The target was a bacterial cupin domain-containing protein.

Target sequence: MDDSKYGKYIITELKPDISPGGEDHLKLIYLDNEVIEGAFYVECVWIWPRLKLYPTQSGAKAHTHDFDEVITFFGTNPEDPHDLCGEIELWLEDEKHILNKSCLVFIPKGMKHCPLIIRRVDRPIFHFATGSSRTYKR

Starting minibinder sequence: QEVKDMTEEEREAKAAEVQAIYDAHPGLTDSEVWEKLTPEQLAFVEGLKEWKVENMPESQLIIV

Structure prediction before any mutation:
Amino acid sequence: MDDSKYGKYIITELKPDISPGGEDHLKLIYLDNEVIEGAFYVECVWIWPRLKLYPTQSGAKAHTHDFDEVITFFGTNPEDPHDLCGEIELWLEDEKHILNKSCLVFIPKGMKHCPLIIRRVDRPIFHFATGSSRTYKR
Amino acid sequence: QEVKDMTEEEREAKAAEVQAIYDAHPGLTDSEVWEKLTPEQLAFVEGLKEWKVENMPESQLIIV
């Protein structure tokens, strides 16, 4: 692997200047144009079952982007992979959605989205976000 | 009383009360612990998560 021609395209680490998160989540792997020239961004995150009630858990505030984005949430129930193993509240414009199934959410450019509130986590939830931009920005 | 109207001391005290229930049941899921909470305690847990989003620094949030 050390002398691989294409191994440089396999990303297994977080970008050095990104904090890996807190007790309720782990930012695991990150890609953008700085990591590989020409790449669009991807952030991969594990969301953990409860560790501490206070301070509060991870989330996100309402915002928009000038590019298209996909955000995902996958549960870890091997007997039912569609089971999210929790509840995540996501606002799309002025609509509140309670997510309890493994899902992918397409967010067209300009669509306001969030707050995102991680309400309940019974088993680890895998999340990633990606969009057609060389770096994440709001 | 809603979480947003509590003082920091009040939030910390109620959080400690509920945390003790979580800590007493380390093998249970969130769903299973929620069954052991009073309606007031559960409302506090839900309100705290909403309050966190409004009051947490952007650097502690995941990207979406």

Every structure and outcome described here came from a model's prediction, and none was measured experimentally.

## Mutant 1

The binder received aspartate in place of Tyr22 and lysine in place of both Thr29 and Asp30, and the predicted outcome was a loss of affinity. Thr29 had rested against target Asp122, while Asp30 had lain against target Arg50 and Arg120. No reliable pose emerged, so repulsion between the lysines and those arginines was only a possible explanation. The starting design remained the running best.

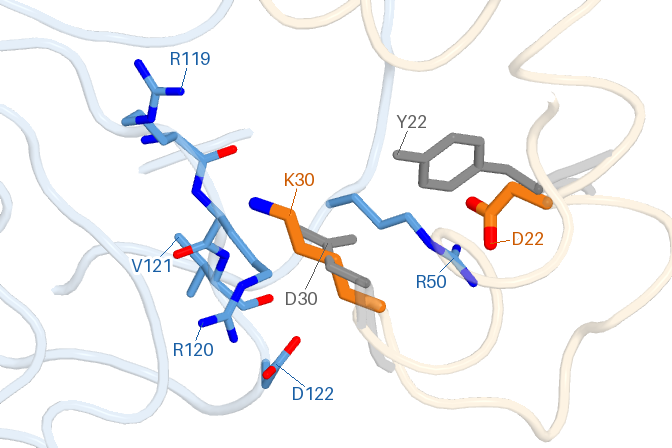
Lysine in place of Asp30 and aspartate in place of Tyr22, overlaid on the earlier pose near target Arg50 and Arg120, with old side chains gray, new ones orange and target residues blue. In every panel, a dashed line is a polar contact in that particular model; the text goes by what most predictions agree on, which may be fewer bonds.

## Mutant 2

Phenylalanine in place of Ala15, tryptophan in place of His25 and tyrosine in place of Ile63 weakened the predicted interaction. Phe15 reached target Leu53 as well as Tyr54, but the binder's Glu8 and Glu12 let go of that tyrosine. Backbone hydrogen bonds from position 25 to target Arg50 and from position 63 to target His127 also disappeared, suggesting that the rings displaced more than they added.

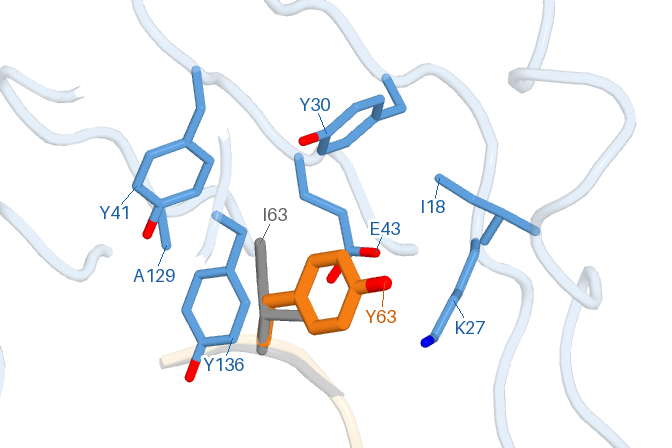
Tyrosine in place of Ile63, near target Tyr30, Glu43 and Tyr136.

## Mutant 3

With proline in place of Ile63, the complex showed impaired binding in the model. Position 63 lost its backbone hydrogen bond to target Glu43 and its contact with target Tyr136. Proline has no amide hydrogen to donate, which probably explained the missing bond.

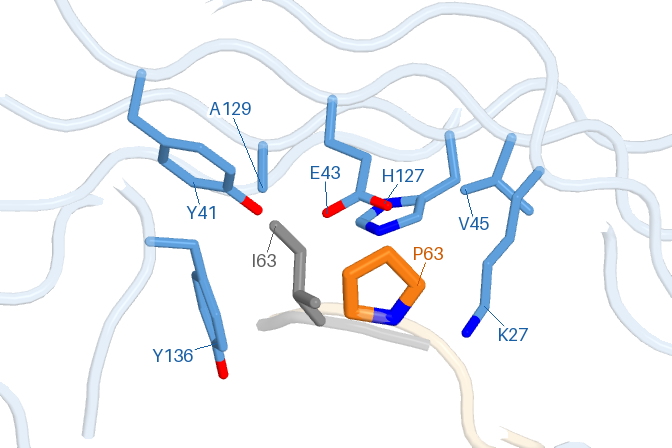
Proline in place of Ile63, near target Glu43, Val45 and His127.

## Mutant 4

The mutant with glutamine in place of Ser31, serine in place of Lys52 and tyrosine in place of Glu58 was expected to bind far less tightly than the running best. Ser31 had hydrogen-bonded to target Arg120 and Asp122, and Lys52 to the backbone of target Thr56. Glu58 had formed salt bridges with target Lys61 and Arg138. With these polar anchors changed together, the binder could not be placed confidently.

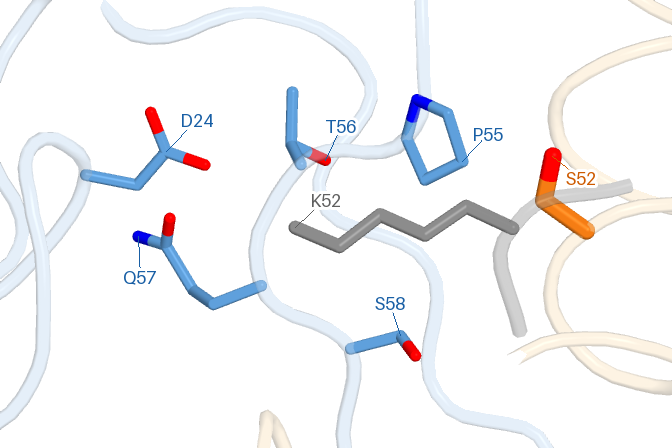
Serine in place of Lys52, near target Thr56 and Gln57.

## Mutant 5

Leucine in place of Arg11 and glutamine in place of Ser31 made a weaker predicted binder, with an uncertain pose. Arg11 had made no lasting target contact, so suspicion fell on position 31, where a short hydroxyl side chain may fit target Arg120 and Asp122 better than a longer amide. Neither replacement was tested alone.

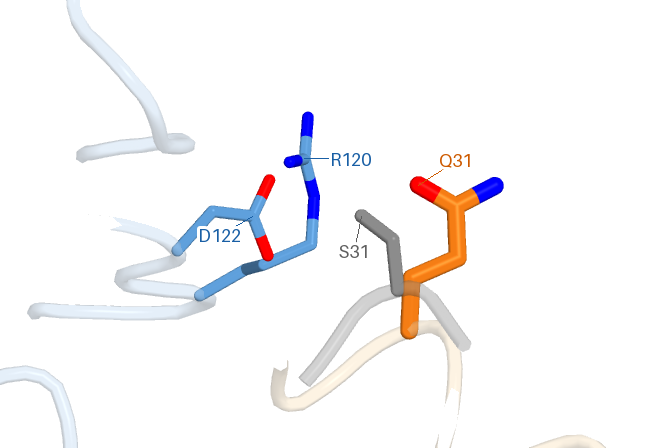
Glutamine in place of Ser31, near target Arg120 and Asp122.

## Mutant 6

What glutamine in place of Ala15, arginine in place of Val53 and alanine in place of Met56 did was reduce predicted binding. Ala15 had touched target Tyr54, Val53 had sat against target Lys61 and Ile117, and Met56 had only grazed the surface. Arginine may have been unwelcome beside that lysine, but there was no dependable pose to check.

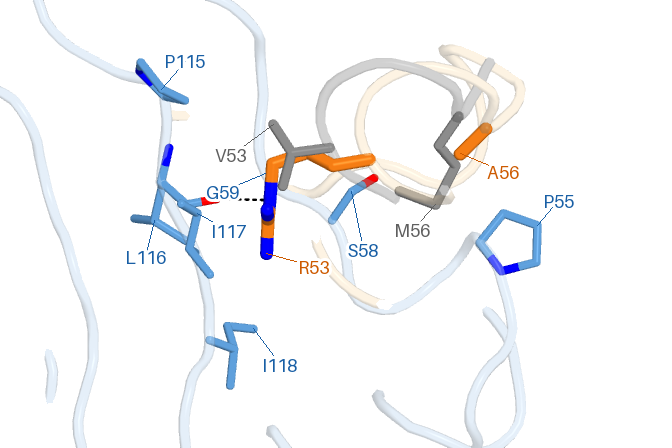
Arginine in place of Val53 and alanine in place of Met56, near target Pro55, Ser58 and Ile117.

## Mutant 7

For glutamine in place of Ser31 and tyrosine in place of both Lys49 and Lys52, the prediction was a loss of affinity. Lys49 had lain along target Arg119, and Lys52 along target Thr56 and Gln57; the new arrangement was unresolved. Gln31 had again appeared in a weaker design, though always alongside other replacements.

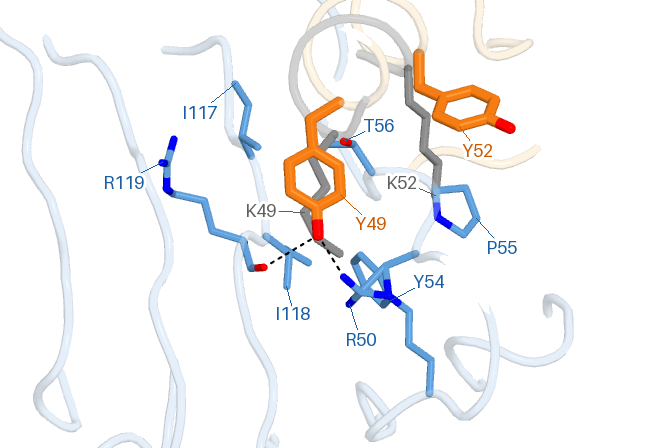
Tyrosine in place of Lys49 and Lys52, near target Tyr54, Thr56 and Arg119.

## Mutant 8

Leucine in place of Ala15, proline in place of Glu46 and tryptophan in place of Glu50 greatly weakened the modelled interaction. Both glutamates had formed salt bridges with target Arg119, which neither new residue could do. Proline may also have disturbed the binder's third helix, but without a trustworthy pose the cause stayed open.

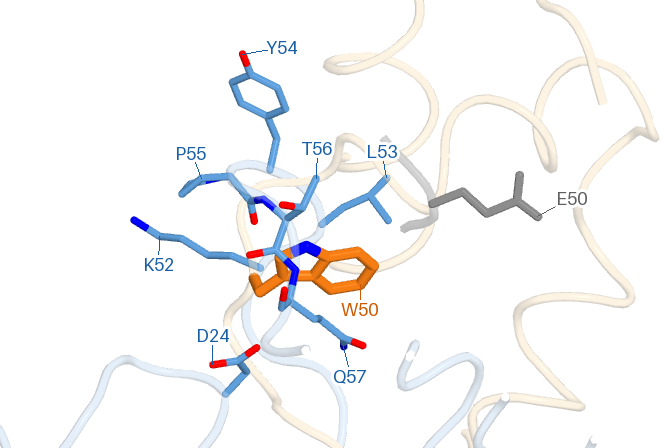
Tryptophan in place of Glu50, overlaid on the earlier pose with target Tyr54, Pro55 and Thr56.

## Mutant 9

With leucine in place of Asp30, serine in place of Met56 and alanine in place of Leu61, computed binding was severely impaired. No convincing pose was found. Leucine could not reproduce Asp30's side-chain hydrogen bond to the backbone of target Val121, and alanine probably covered target Gly59 and Ala60 less well than Leu61 had.

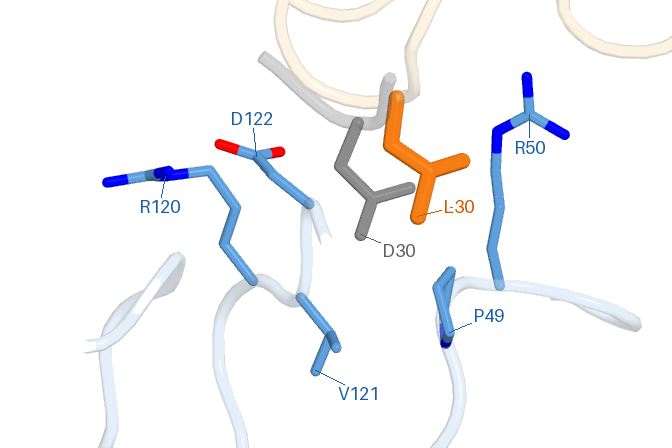
Leucine in place of Asp30, overlaid on the earlier pose near target Arg50, Arg120 and Val121.

## Mutant 10

The mutant carrying serine in place of Arg11 and arginine in place of both Leu28 and Met56 was predicted to bind far less tightly. Of the original residues, only Leu28 had made a firm target contact, a backbone hydrogen bond to Arg50. A new positive charge there may have been repelled, although the pose was too uncertain to tell.

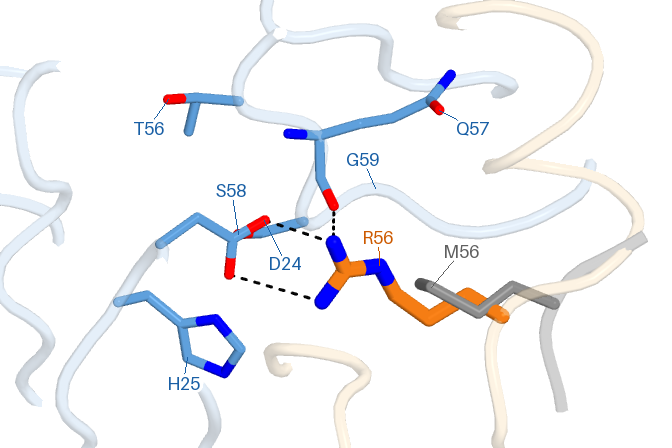
Arginine in place of Met56, near target Thr56, Gln57 and Ser58.

## Mutant 11

Tryptophan in place of Tyr22 and asparagine in place of Glu46 made a stronger predicted binder. Where Tyr22 had only brushed target Arg50, Trp22 lay against both Arg50 and Leu53 and hydrogen-bonded to the arginine through its backbone. Asn46 exchanged the salt bridge with target Arg119 for a hydrogen bond. The broader ring plausibly helped, but its effect was not isolated. Both replacements entered the running best.

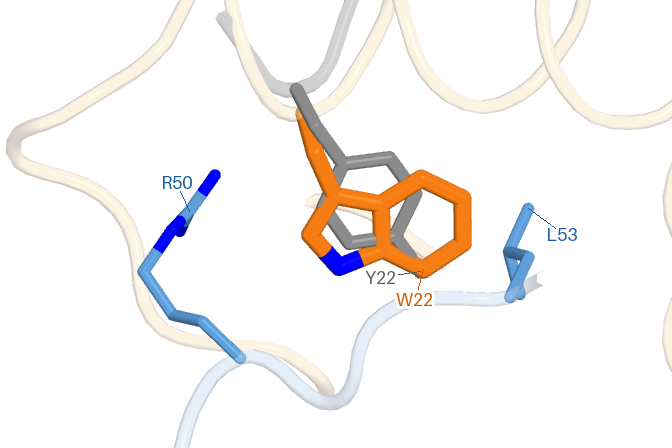
Tryptophan in place of Tyr22, near target Arg50 and Leu53.

## Mutant 12

Leucine in place of both Glu12 and Ile63, with tryptophan in place of Glu50, left predicted binding about as it was. The leucines kept their predecessors' contacts. Trp50 settled against target Trp91, Pro115 and Ile117, perhaps offsetting the polar links that positions 46 and 50 lost with target Arg119. None was carried forward.

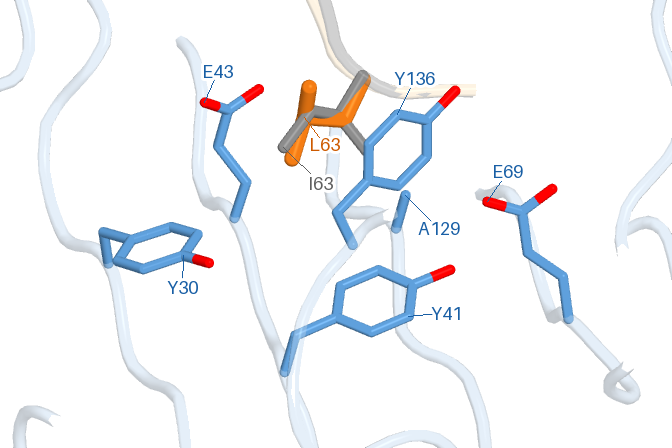
Leucine in place of Ile63, near target Glu43 and Tyr136.

## Mutant 13

For arginine in place of Ile63, the predicted outcome was a gain of affinity. Arg63 stayed against target Tyr136 and added a salt bridge with target Glu43. That pairing apparently outweighed the nearby positive charge of target Lys27 and the loss of bonds from the binder's Asn46 and Glu50 to target Arg119. This mutant became the running best.

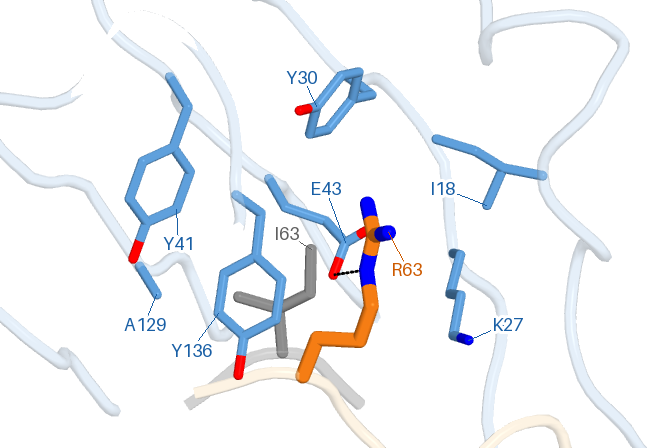
Arginine in place of Ile63, near target Lys27, Glu43 and Tyr136.

## Mutant 14

Tyrosine in place of Trp22 and proline in place of Lys49 sharply weakened the predicted interaction. Tyr22 still met target Leu53, but binder positions 22, 25 and 28 all lost their backbone hydrogen bonds to target Arg50. Pro49 gave up the lysine's contact with target Arg119 and merely skimmed Ile117 and Ile118. In this pose, the pair seemed to offer too little in return.

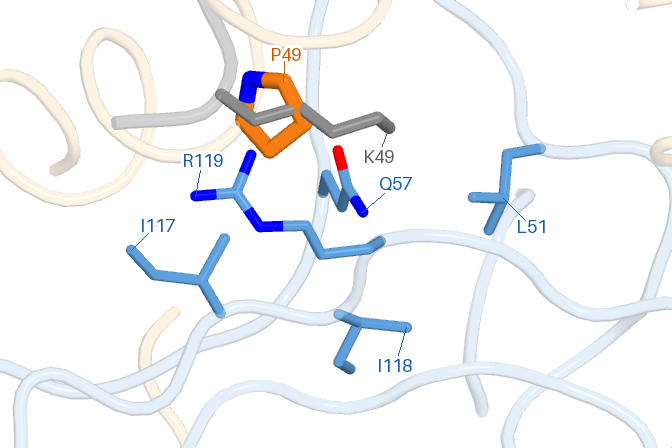
Proline in place of Lys49, near target Ile117, Ile118 and Arg119.

## Mutant 15

With glutamine in place of Asp30, the modelled complex showed impaired binding. Gln30 kept the hydrogen bonds to target Val121 and Asp122, but lost the bond to target Leu51 and the contact with Arg50. The binder's backbone bonds to that arginine went too, suggesting that aspartate had helped hold the target loop in this arrangement.

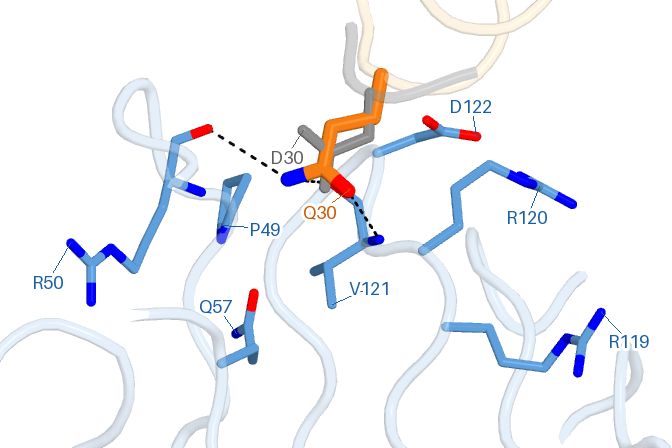
Glutamine in place of Asp30, near target Arg50, Val121 and Asp122.

## Mutant 16

The mutant with tyrosine in place of both Pro26 and Leu28 and glutamine in place of Asp30 was expected to bind less tightly than the running best. Neither tyrosine found a lasting target partner. Gln30 reached the backbone of target Arg50, but binder positions 22 and 28 lost their bonds to that residue, and Trp22 moved from target Leu53 to Leu51.

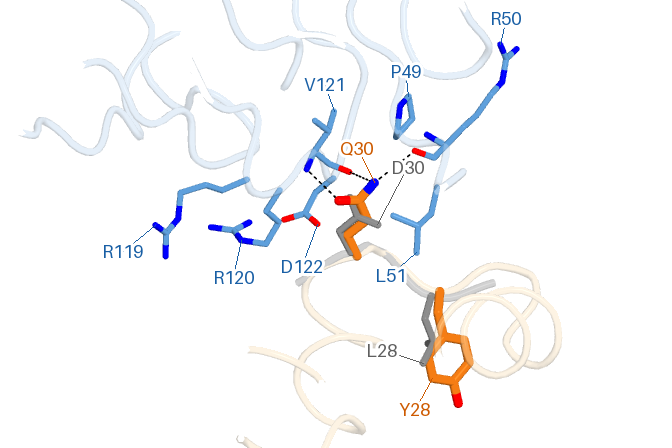
Glutamine in place of Asp30 and tyrosine in place of Leu28, near target Arg50, Leu51 and Val121.

## Mutant 17

Tryptophan in place of Asp30 and isoleucine in place of Lys52 gave a weaker binder in the prediction. Trp30 leaned on target Arg120, and Ile52 on target Tyr54 and Thr56. However, the old side chains' hydrogen bonds to the target backbone at Leu51, Val121, Leu53 and Thr56 were gone, and nonpolar contact apparently did not compensate.

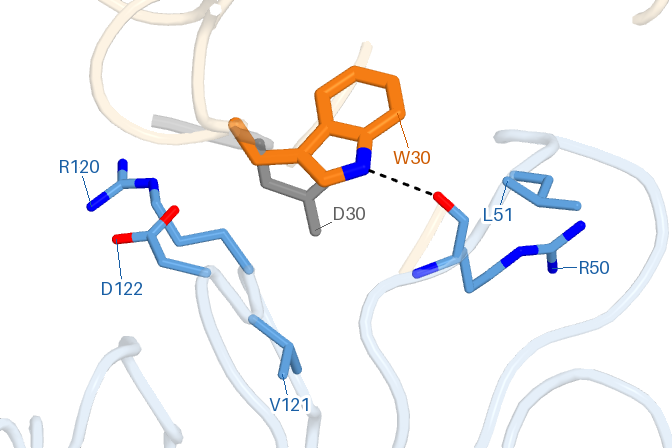
Tryptophan in place of Asp30, near target Arg120, Val121 and Asp122.

## Mutant 18

What tyrosine in place of Trp22, glutamine in place of Asp30 and proline in place of Lys49 did was boost predicted binding greatly. The pose shifted, and the binder's first helix gave up contacts with target Tyr54. Tyr22 now lay along target Leu51, Lys52 and Leu53, while Gln30 hydrogen-bonded to the backbone of that lysine. Pro49 nestled against target Pro55, Ile117 and Arg119.

The same replacements had fared badly when split between mutants 14 and 15, so their benefit depended on the combination, probably through the shifted pose. All three entered the running best.

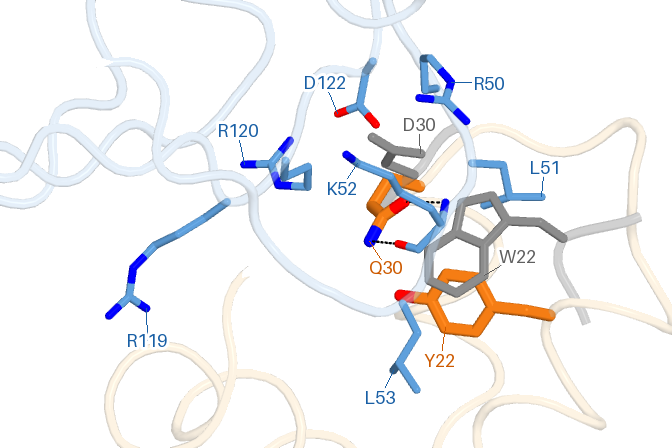
Glutamine in place of Asp30 and tyrosine in place of Trp22, near target Leu51, Lys52, Leu53 and Arg120.

## Mutant 19

For leucine in place of Ala15 and isoleucine in place of Leu61, the prediction was a large loss of affinity. Leu15 gained contact with target Leu53 and Tyr54, but Ile61 lost target Ser58 and Ala60. The binder's Leu48 and Pro49 also parted from target Pro55 and Ile117, respectively. Either bulk at position 15 or branching near the backbone at 61 could have unsettled the fit.

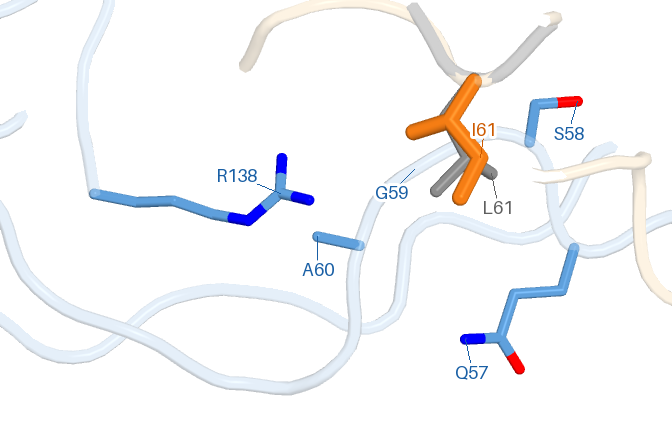
Isoleucine in place of Leu61, near target Ser58, Gly59 and Ala60.

## The final design

Mutant 18 was the best overall, with far stronger predicted binding than the start. It carried Gln30, Asn46, Pro49 and Arg63, with position 22 back at its original tyrosine.

Final sequence: QEVKDMTEEEREAKAAEVQAIYDAHPGLTQSEVWEKLTPEQLAFVNGLPEWKVENMPESQLIRV

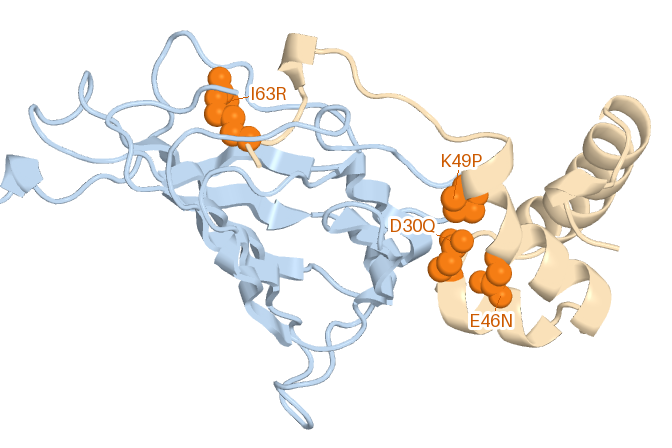
The whole final complex, with the target pale blue, the binder pale orange and side chains that differ from the start as orange spheres.

## What the predictions favored

At the binder's tail, the predictions favored arginine at 63 to pair with target Glu43. Nonpolar residues flanked it: Leu61 over target Ser58 to Ala60, Ile62 against target Val45 and Leu116, and Val64 against target Ile71, although the last two were never varied. Elsewhere they favored a small polar serine at 31 for target Arg120 and Asp122, and aromatic Tyr22, hydrogen-bonding Gln30 and compact Pro49 as a set along the target loop from Leu51 to Pro55.

They disfavored proline at 63 and the partial versions of that set in mutants 14 and 15. On the weaker evidence of combined replacements, they also argued against lysine or hydrophobic residues at 30, glutamine at 31, larger residues at 15, and giving up leucine at 61.